# Editing a minibinder against an ArnR1-like winged helix domain

The target was the ArnR1-like winged helix-turn-helix domain-containing protein from Candidatus Methanomassiliicoccus intestinalis.

Target sequence: MPDSSLSELFGPTVDVLNYVYDHRNEEILKTRIQNDVLSTYVRLMEILDTLESKELIKIKKVYKKHIVSITQKGIKVVEKLREVSSLL

Starting binder: NEKEFKGYLQNGVEELFEEMSNKQYDEFLRMFKKAFGTTEDVDDVMKGLSLGEWKMLLEILRKVLKNDPKLLRKVEKLLRALEAVMAAQ

Here is the predicted structure of the unmutated complex.
Amino acid sequence: MPDSSLSELFGPTVDVLNYVYDHRNEEILKTRIQNDVLSTYVRLMEILDTLESKELIKIKKVYKKHIVSITQKGIKVVEKLREVSSLL
Amino acid sequence: NEKEFKGYLQNGVEELFEEMSNKQYDEFLRMFKKAFGTTEDVDDVMKGLSLGEWKMLLEILRKVLKNDPKLLRKVEKLLRALEAVMAAQ
Repeated sequence: MPDSSLSELFGPTVDVLNYVYDHRNEEILKTRIQNDVLSTYVRLMEILDTLESKELIKIKKVYKKHIVSITQKGIKVVEKLREVSSLL
Repeated sequence: NEKEFKGYLQNGVEELFEEMSNKQYDEFLRMFKKAFGTTEDVDDVMKGLSLGEWKMLLEILRKVLKNDPKLLRKVEKLLRALEAVMAAQ
């Protein structure tokens, strides 16, 4: 049975991390995440702060853009979560 | 609530910054720094603005974008929303 959504099992923080993972080969703007994720701005900023504090993502300001990228640790976390989800 | 509304404003302005030309953005930064008397990054300053200070920031954007009808309409939408919230207080 395929597992198509980590957010159903683990909630919005994992949903955002999974989003960043899925788009990791693209330039990810913070504003794009806000448009594509159902969280409010305040909730999304809290989520991004949490993910960055645990070193799962990095947020870098380049001139007028905020670019979000996943770390190697973040990649490993998503892949472990997907392994867990596959057992459910 | 006011915290969520300020989040709406900040997201809208961040999108505007991405759409603005470099000349428009740099002109905004110059006017912003002069008006707010600050050398801090605009994104950090925005986190602490009162509704009145938000109005001042959006008015600067309106001046910078006066000759850009597409972006001006986006600024005016934010200003109308802000003025409605301020009037309800």

Nothing was measured at the bench; all structures and effects on binding were computed.

## The first helix and its neighbours

The first variant put tryptophan in place of Glu4, arginine in place of Glu18 and glutamate in place of Asp26. The old residues hydrogen-bonded to the target's Thr40, Thr31 and Tyr63, respectively. This variant was predicted to lose a great deal of affinity relative to the starting binder, which stayed the parent, the design to build on. No reliable bound structure emerged, so contacts could not explain the loss.

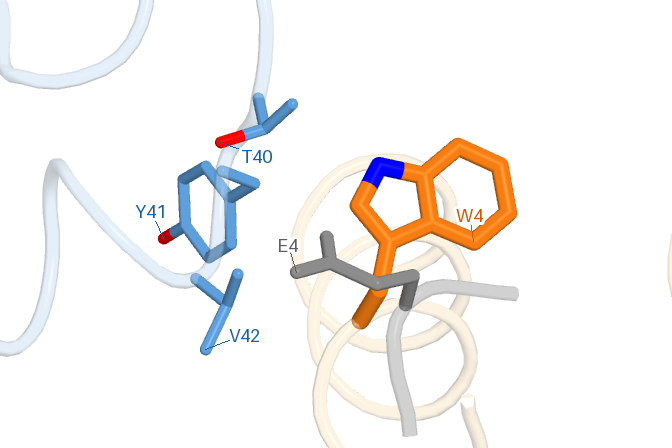
Tryptophan in place of Glu4 beside target Thr40, Tyr41 and Val42, with the old side chain gray, the new one orange and target residues blue. In every panel, a dashed line is a polar contact in that particular model; some don't hold up in repeat predictions, and the text doesn't count them.

Next came valine in place of Glu15, valine in place of Phe17 and glycine in place of Met20. Glu15 had touched target Thr31 and hydrogen-bonded to Asn35, while the other two made backbone hydrogen bonds to target Lys64. The prediction was an improvement, and this became the parent. Val15 kept only the Thr31 contact, Val17 added packing against Lys64, and both backbone bonds survived. Valine may have suited the threonine's methyl group, though no edit was tested alone.

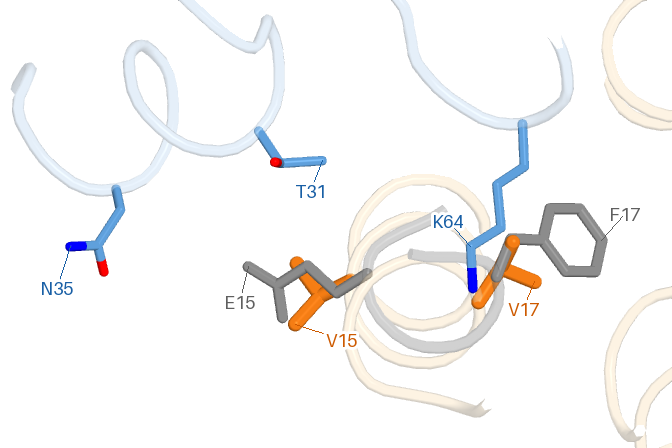
Valine in place of both Glu15 and Phe17, with target Thr31, Asn35 and Lys64.

## Polar contacts at target Lys30, Thr31 and Tyr63

Lysine in place of Glu14 was combined with arginine in place of Glu18 and tyrosine in place of Asp43. Glu14 and Asp43 had formed salt bridges with target Lys30 and Lys61, respectively, and Glu18 lay against target Leu29 and Thr31. Incorporating these edits was expected to reduce affinity sharply. The binding mode was unresolved, but removing acids and adding positive charge opposite lysines plausibly turned attraction into repulsion.

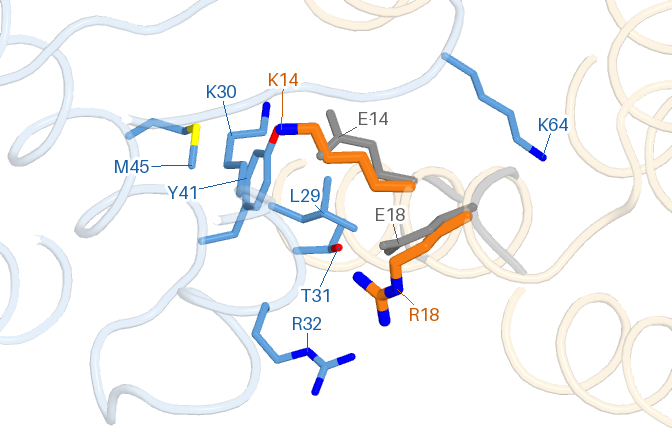
Lysine in place of Glu14 and arginine in place of Glu18, overlaid on the parent's pose near target Lys30, Thr31 and Tyr41.

Around the start of the second helix, a variant carried asparagine in place of Ser21, threonine in place of Asn22 and methionine in place of Tyr25. Ser21 had grazed target Lys64, Asn22 rested on target Tyr63, and Tyr25 contacted both. The modelled complex was likely far looser than the parent's. Its geometry was uncertain; losing the Tyr25 ring as a packing surface was one possible cause.

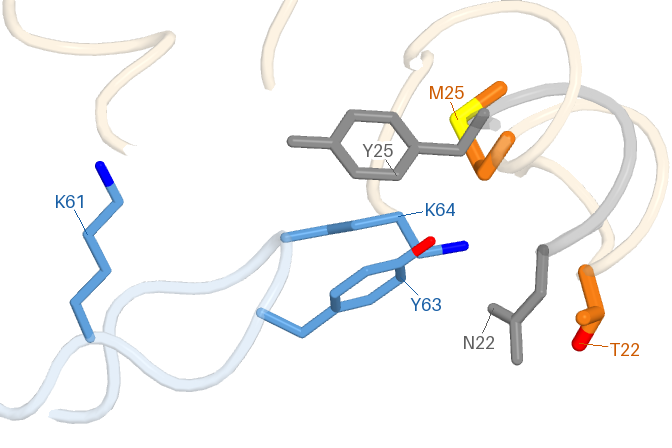
Methionine in place of Tyr25 and threonine in place of Asn22, with target Lys61, Tyr63 and Lys64.

Another had glutamine in place of Glu14, isoleucine in place of Val17 and arginine in place of Asn22. On the target, Glu14 had engaged Lys30 and Tyr41, Val17 Lys64, and Asn22 Tyr63. With these edits included, the binder was predicted to underperform the parent badly, and it could not be placed with confidence. Glutamine has glutamate's reach without its charge, so forfeiting the Lys30 salt bridge may have contributed.

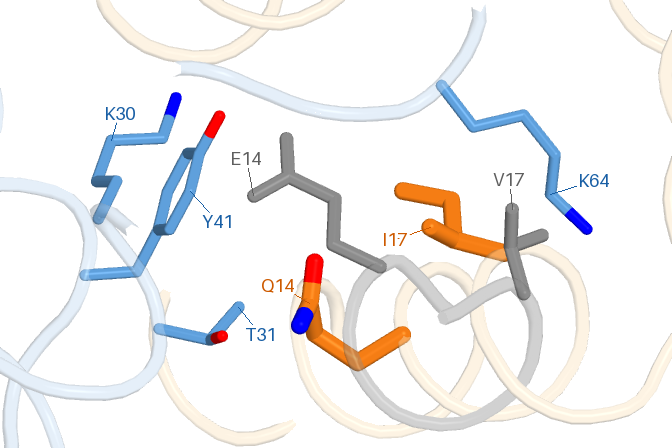
Glutamine in place of Glu14 and isoleucine in place of Val17, with target Lys30, Tyr41 and Lys64.

Threonine in place of Glu18, serine in place of Tyr25 and leucine in place of Asp41 followed. Glu18 had hydrogen-bonded to target Thr31, Tyr25 lay against target Tyr63 and Lys64, and Asp41 paired with target Lys61. This variant lost much of its computed affinity. No dependable complex was available to inspect, but the shorter side chains may have missed their partners, and leucine cannot form a salt bridge.

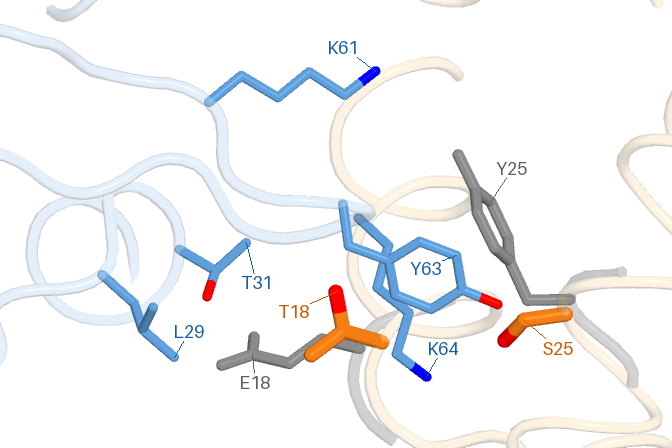
Serine in place of Tyr25 and threonine in place of Glu18, overlaid on the parent's pose near target Thr31, Tyr63 and Lys64.

## The surface around target Thr31 and Tyr41

The next edits were tyrosine in place of Asn11, methionine in place of Gly20 and asparagine in place of Gly37. Asn11, in the first helix, had touched target Tyr41; Gly20 made its backbone bond to target Lys64; Gly37 had no lasting contact. The computed result was an improvement, making this the parent. Tyr11 spanned target Thr31, Gln34 and Tyr41 and hydrogen-bonded to Asn35, Met20 kept the backbone bond, and Asn37 stayed out of contact. Binder Lys3 also gained a salt bridge to target Glu46, and binder Gln10 reached target Met45. The ring's broader coverage was a plausible reason, though it was not isolated.

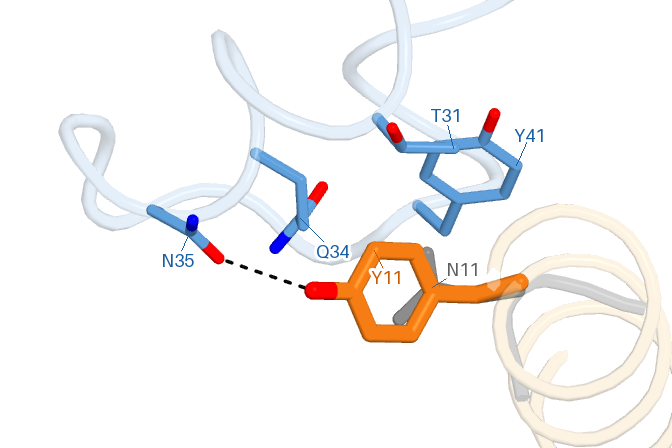
Tyrosine in place of Asn11, with target Thr31, Gln34, Asn35 and Tyr41.

Then came phenylalanine in place of Tyr11, phenylalanine in place of Val17 and methionine in place of Phe32. Tyr11 held the contacts just described, Val17 engaged target Lys64, and Phe32 had no steady partner on the target. Incorporating these edits was predicted to boost affinity, and all three were carried forward. Phe11 kept the ring's packing without the Asn35 bond, suggesting that the hydroxyl was dispensable. Phe17 only brushed Lys64 and Met32 stayed out of contact, while binder Asn22 gained a hydrogen bond to Lys64 and binder Asp43 added packing on target Lys61. These shifts did not single out a cause.

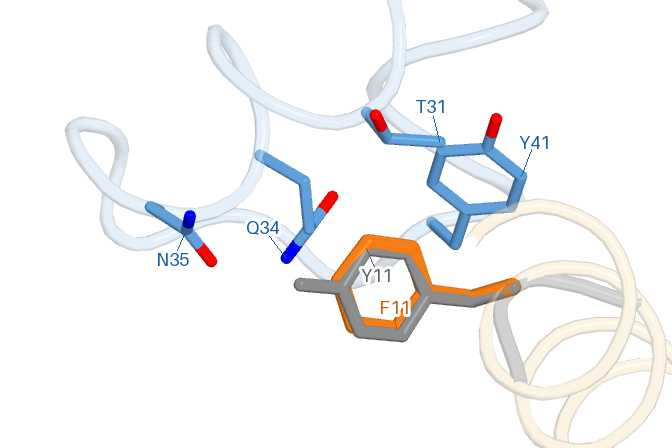
Phenylalanine in place of Tyr11, with target Thr31, Gln34, Asn35 and Tyr41.

This parent received glutamine in place of Glu14, lysine in place of Glu18 and phenylalanine in place of Tyr25. The glutamates had bonded to target Lys30, Tyr41 and Thr31, and Tyr25 rested on target Tyr63 and Lys64. The resulting complex was predicted to be far looser. It had no trustworthy structure, but losing both acids near Lys30 seemed a likelier cause than losing a hydroxyl.

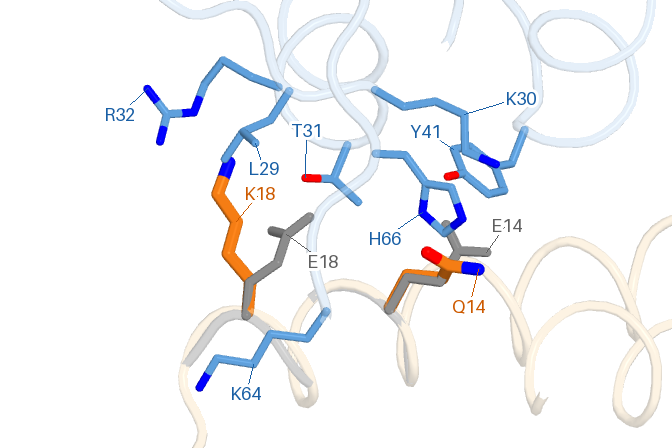
Glutamine in place of Glu14 and lysine in place of Glu18, overlaid on the parent's pose near target Lys30, Thr31 and Tyr41.

## Helix ends and loops

Glycine in place of Asn22 came with methionine in place of Leu49 and glutamine in place of Glu53. Only Asn22 had steadily touched the target, at Tyr63 and Lys64. With these edits, the binder was expected to track the parent closely, and the parent was kept. Gly22 retained just the backbone bond to Tyr63, while binder Glu18 gained one to Lys64. The Asn22 side chain apparently mattered little, or its loss was offset.

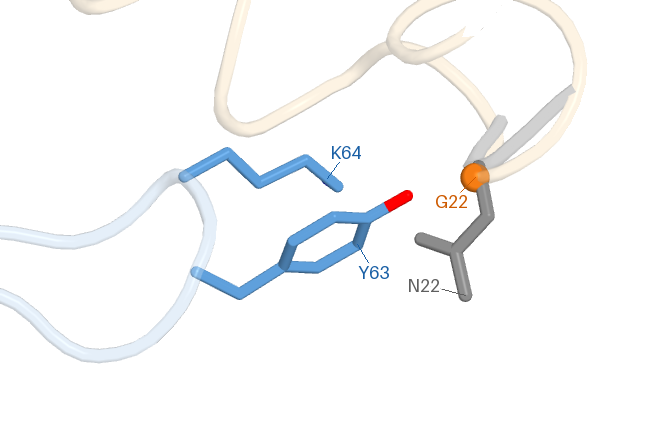
Glycine in place of Asn22, with target Tyr63 and Lys64.

Another variant put phenylalanine in place of Gly7 and tyrosine in place of both Met20 and Asp41. Gly7 had skimmed target Tyr41 and Val42, Met20 bonded to target Lys64 through the backbone, and Asp41 paired with target Lys61. The variant suffered a large predicted loss of affinity, with no convincing placement. A ring at position 7 may not have fitted, and the Asp41 salt bridge was no longer possible.

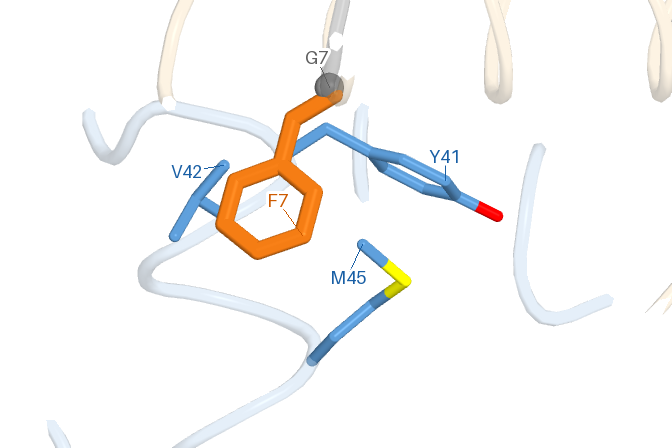
Phenylalanine in place of Gly7, overlaid on the parent's pose near target Tyr41, Val42 and Met45.

## Along the first helix toward target Lys64

Histidine in place of Lys3 was tried with glycine in place of Gln10 and lysine in place of Phe17. On the target, Lys3 had contacted Val42 and Glu46, Gln10 lay on Tyr41 and Met45, and Phe17 grazed Lys64. The prediction was a steep regression. Lys17 made a backbone bond to Lys64, but His3 and Gly10 lost contact, binder Glu4 left target Thr40, and binder Glu14 lost its salt bridge. This end of the helix seemed to have lost its grip.

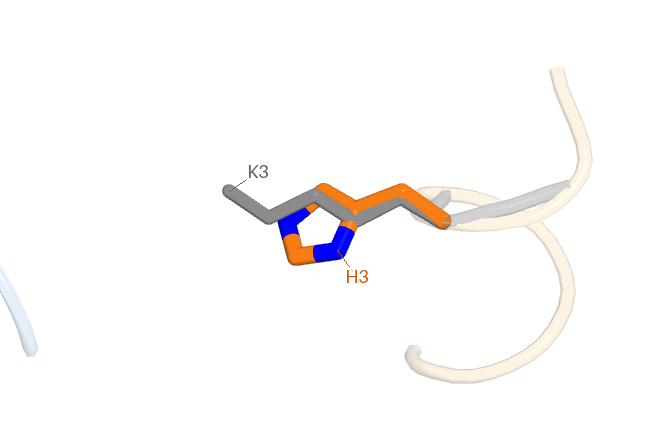
Histidine in place of Lys3, with the parent overlaid on the variant's pose and no target residue near enough to draw.

Next were asparagine in place of Gln10, glutamine in place of Val15 and glutamate in place of Met56. Gln10 had touched target Tyr41 and Met45, Val15 touched target Thr31, and Met56, in the fourth helix, had no steady contact. Incorporating these edits reduced computed affinity greatly. Asn10 packed against and hydrogen-bonded to Tyr41 but missed Met45, Gln15 still met Thr31, and Glu56 stayed out of contact. Other losses included the Lys3 salt bridge. Shorter reach at position 10 may have mattered, or the charge at 56 may have disturbed the binder's fold.

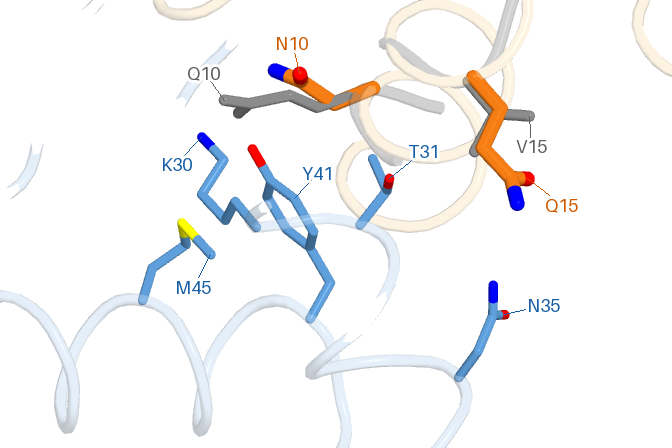
Asparagine in place of Gln10 and glutamine in place of Val15, with target Thr31, Tyr41 and Met45.

Tyrosine in place of Phe17 accompanied alanine in place of Glu18 and aspartate in place of Tyr25. Phe17 had brushed target Lys64, Glu18 bonded to target Thr31, and Tyr25 lay on target Tyr63 and Lys64. The modelled complex was likely much looser than the parent's. Tyr17 engaged Lys64, and Asp25 hydrogen-bonded to Tyr63 and formed a salt bridge with Lys64, but Ala18 lost Thr31 and binder Asn22 lost its contacts. The new polar bonds apparently could not repay those losses.

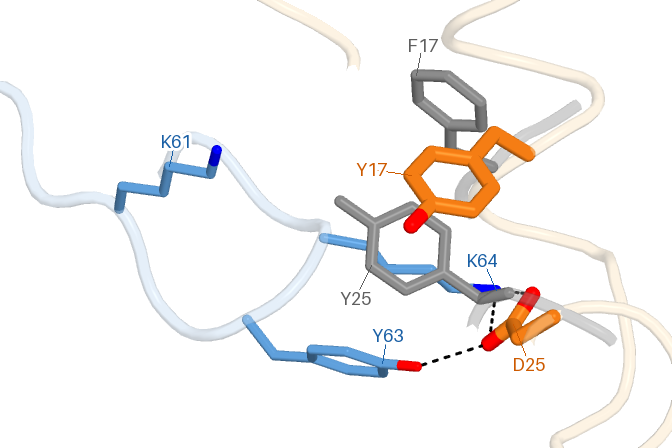
Aspartate in place of Tyr25 and tyrosine in place of Phe17, with target Lys61, Tyr63 and Lys64.

A related variant had methionine in place of Phe17, alanine in place of Glu18 and lysine in place of Asp41. The old residues had met target Lys64 (lightly), Thr31 and Lys61, respectively. Carrying these edits, the binder was expected to fall far behind the parent. Its position was uncertain, but alanine's side chain cannot hydrogen-bond, and Lys41 may have repelled target Lys61.

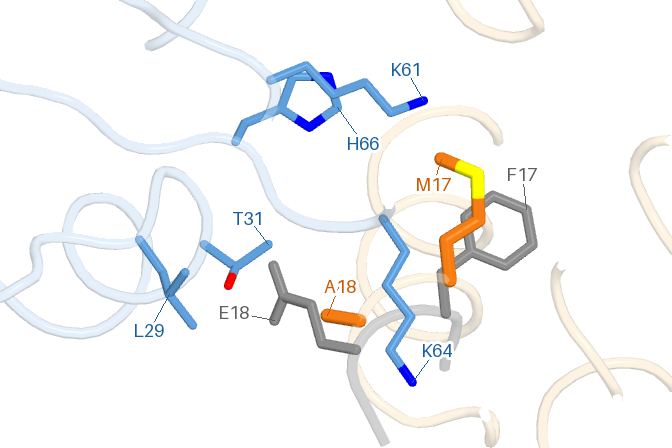
Alanine in place of Glu18 and methionine in place of Phe17, with target Leu29, Thr31 and Lys64.

Isoleucine in place of Val15 was joined by arginine in place of Phe17 and methionine in place of Glu18. Val15 and Glu18 had both contacted target Thr31, while Phe17 skimmed target Lys64. This variant was predicted to lose affinity heavily. Ile15 kept Thr31, Arg17 hydrogen-bonded to target Lys64 and His66, and Met18 left Thr31 for target Lys64 and Lys65. As in every variant edited at position 18, losing the glutamate may have been costly.

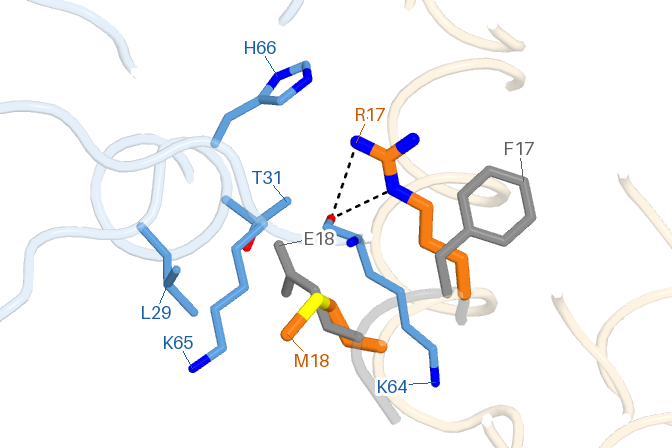
Methionine in place of Glu18 and arginine in place of Phe17, with target Thr31, Lys64, Lys65 and His66.

## The whole interface

The best design was the variant that introduced Phe11, Phe17 and Met32, predicted to bind far better than the start through a confidently modelled interface. Positions 17 and 20 had reverted, leaving Phe11, Val15, Met32 and Asn37 as the net changes.

Final binder: NEKEFKGYLQFGVEVLFEEMSNKQYDEFLRMMKKAFNTTEDVDDVMKGLSLGEWKMLLEILRKVLKNDPKLLRKVEKLLRALEAVMAAQ

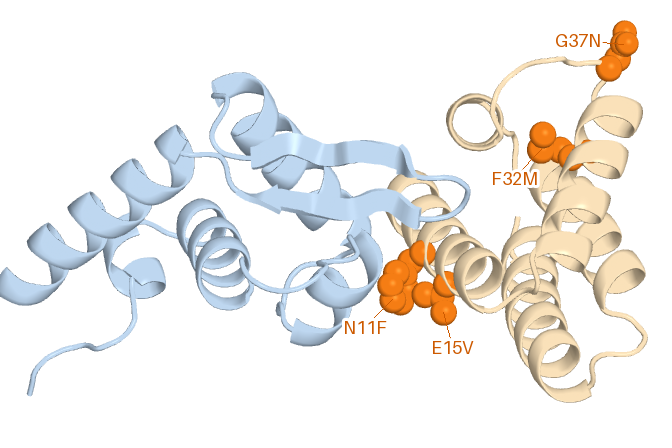
The final complex, with the target pale blue, the binder pale orange and side chains differing from the start as orange spheres.

The predictions favored an aromatic ring at binder position 11 across target Thr31, Gln34 and Tyr41, with a small hydrophobic residue at 15. Along the same helix, they favored Lys3 for target Glu46, Glu4 for Thr40, Gln10 for Tyr41 and Met45, Glu14 for Lys30 and Tyr41, and Glu18 for Thr31. Beyond it, they favored tyrosine at 25 against target Tyr63 and Lys64, and aspartates at 26 for Tyr63 and at 41 and 43 for Lys61. Binder positions 17, 20 and 22 tolerated some change. Because edits came in groups, these preferences remained inferences, but the predictions argued against neutralizing or reversing the acids at 14, 18, 41 and 43, shortening Gln10, replacing Tyr25 or adding bulk at Gly7.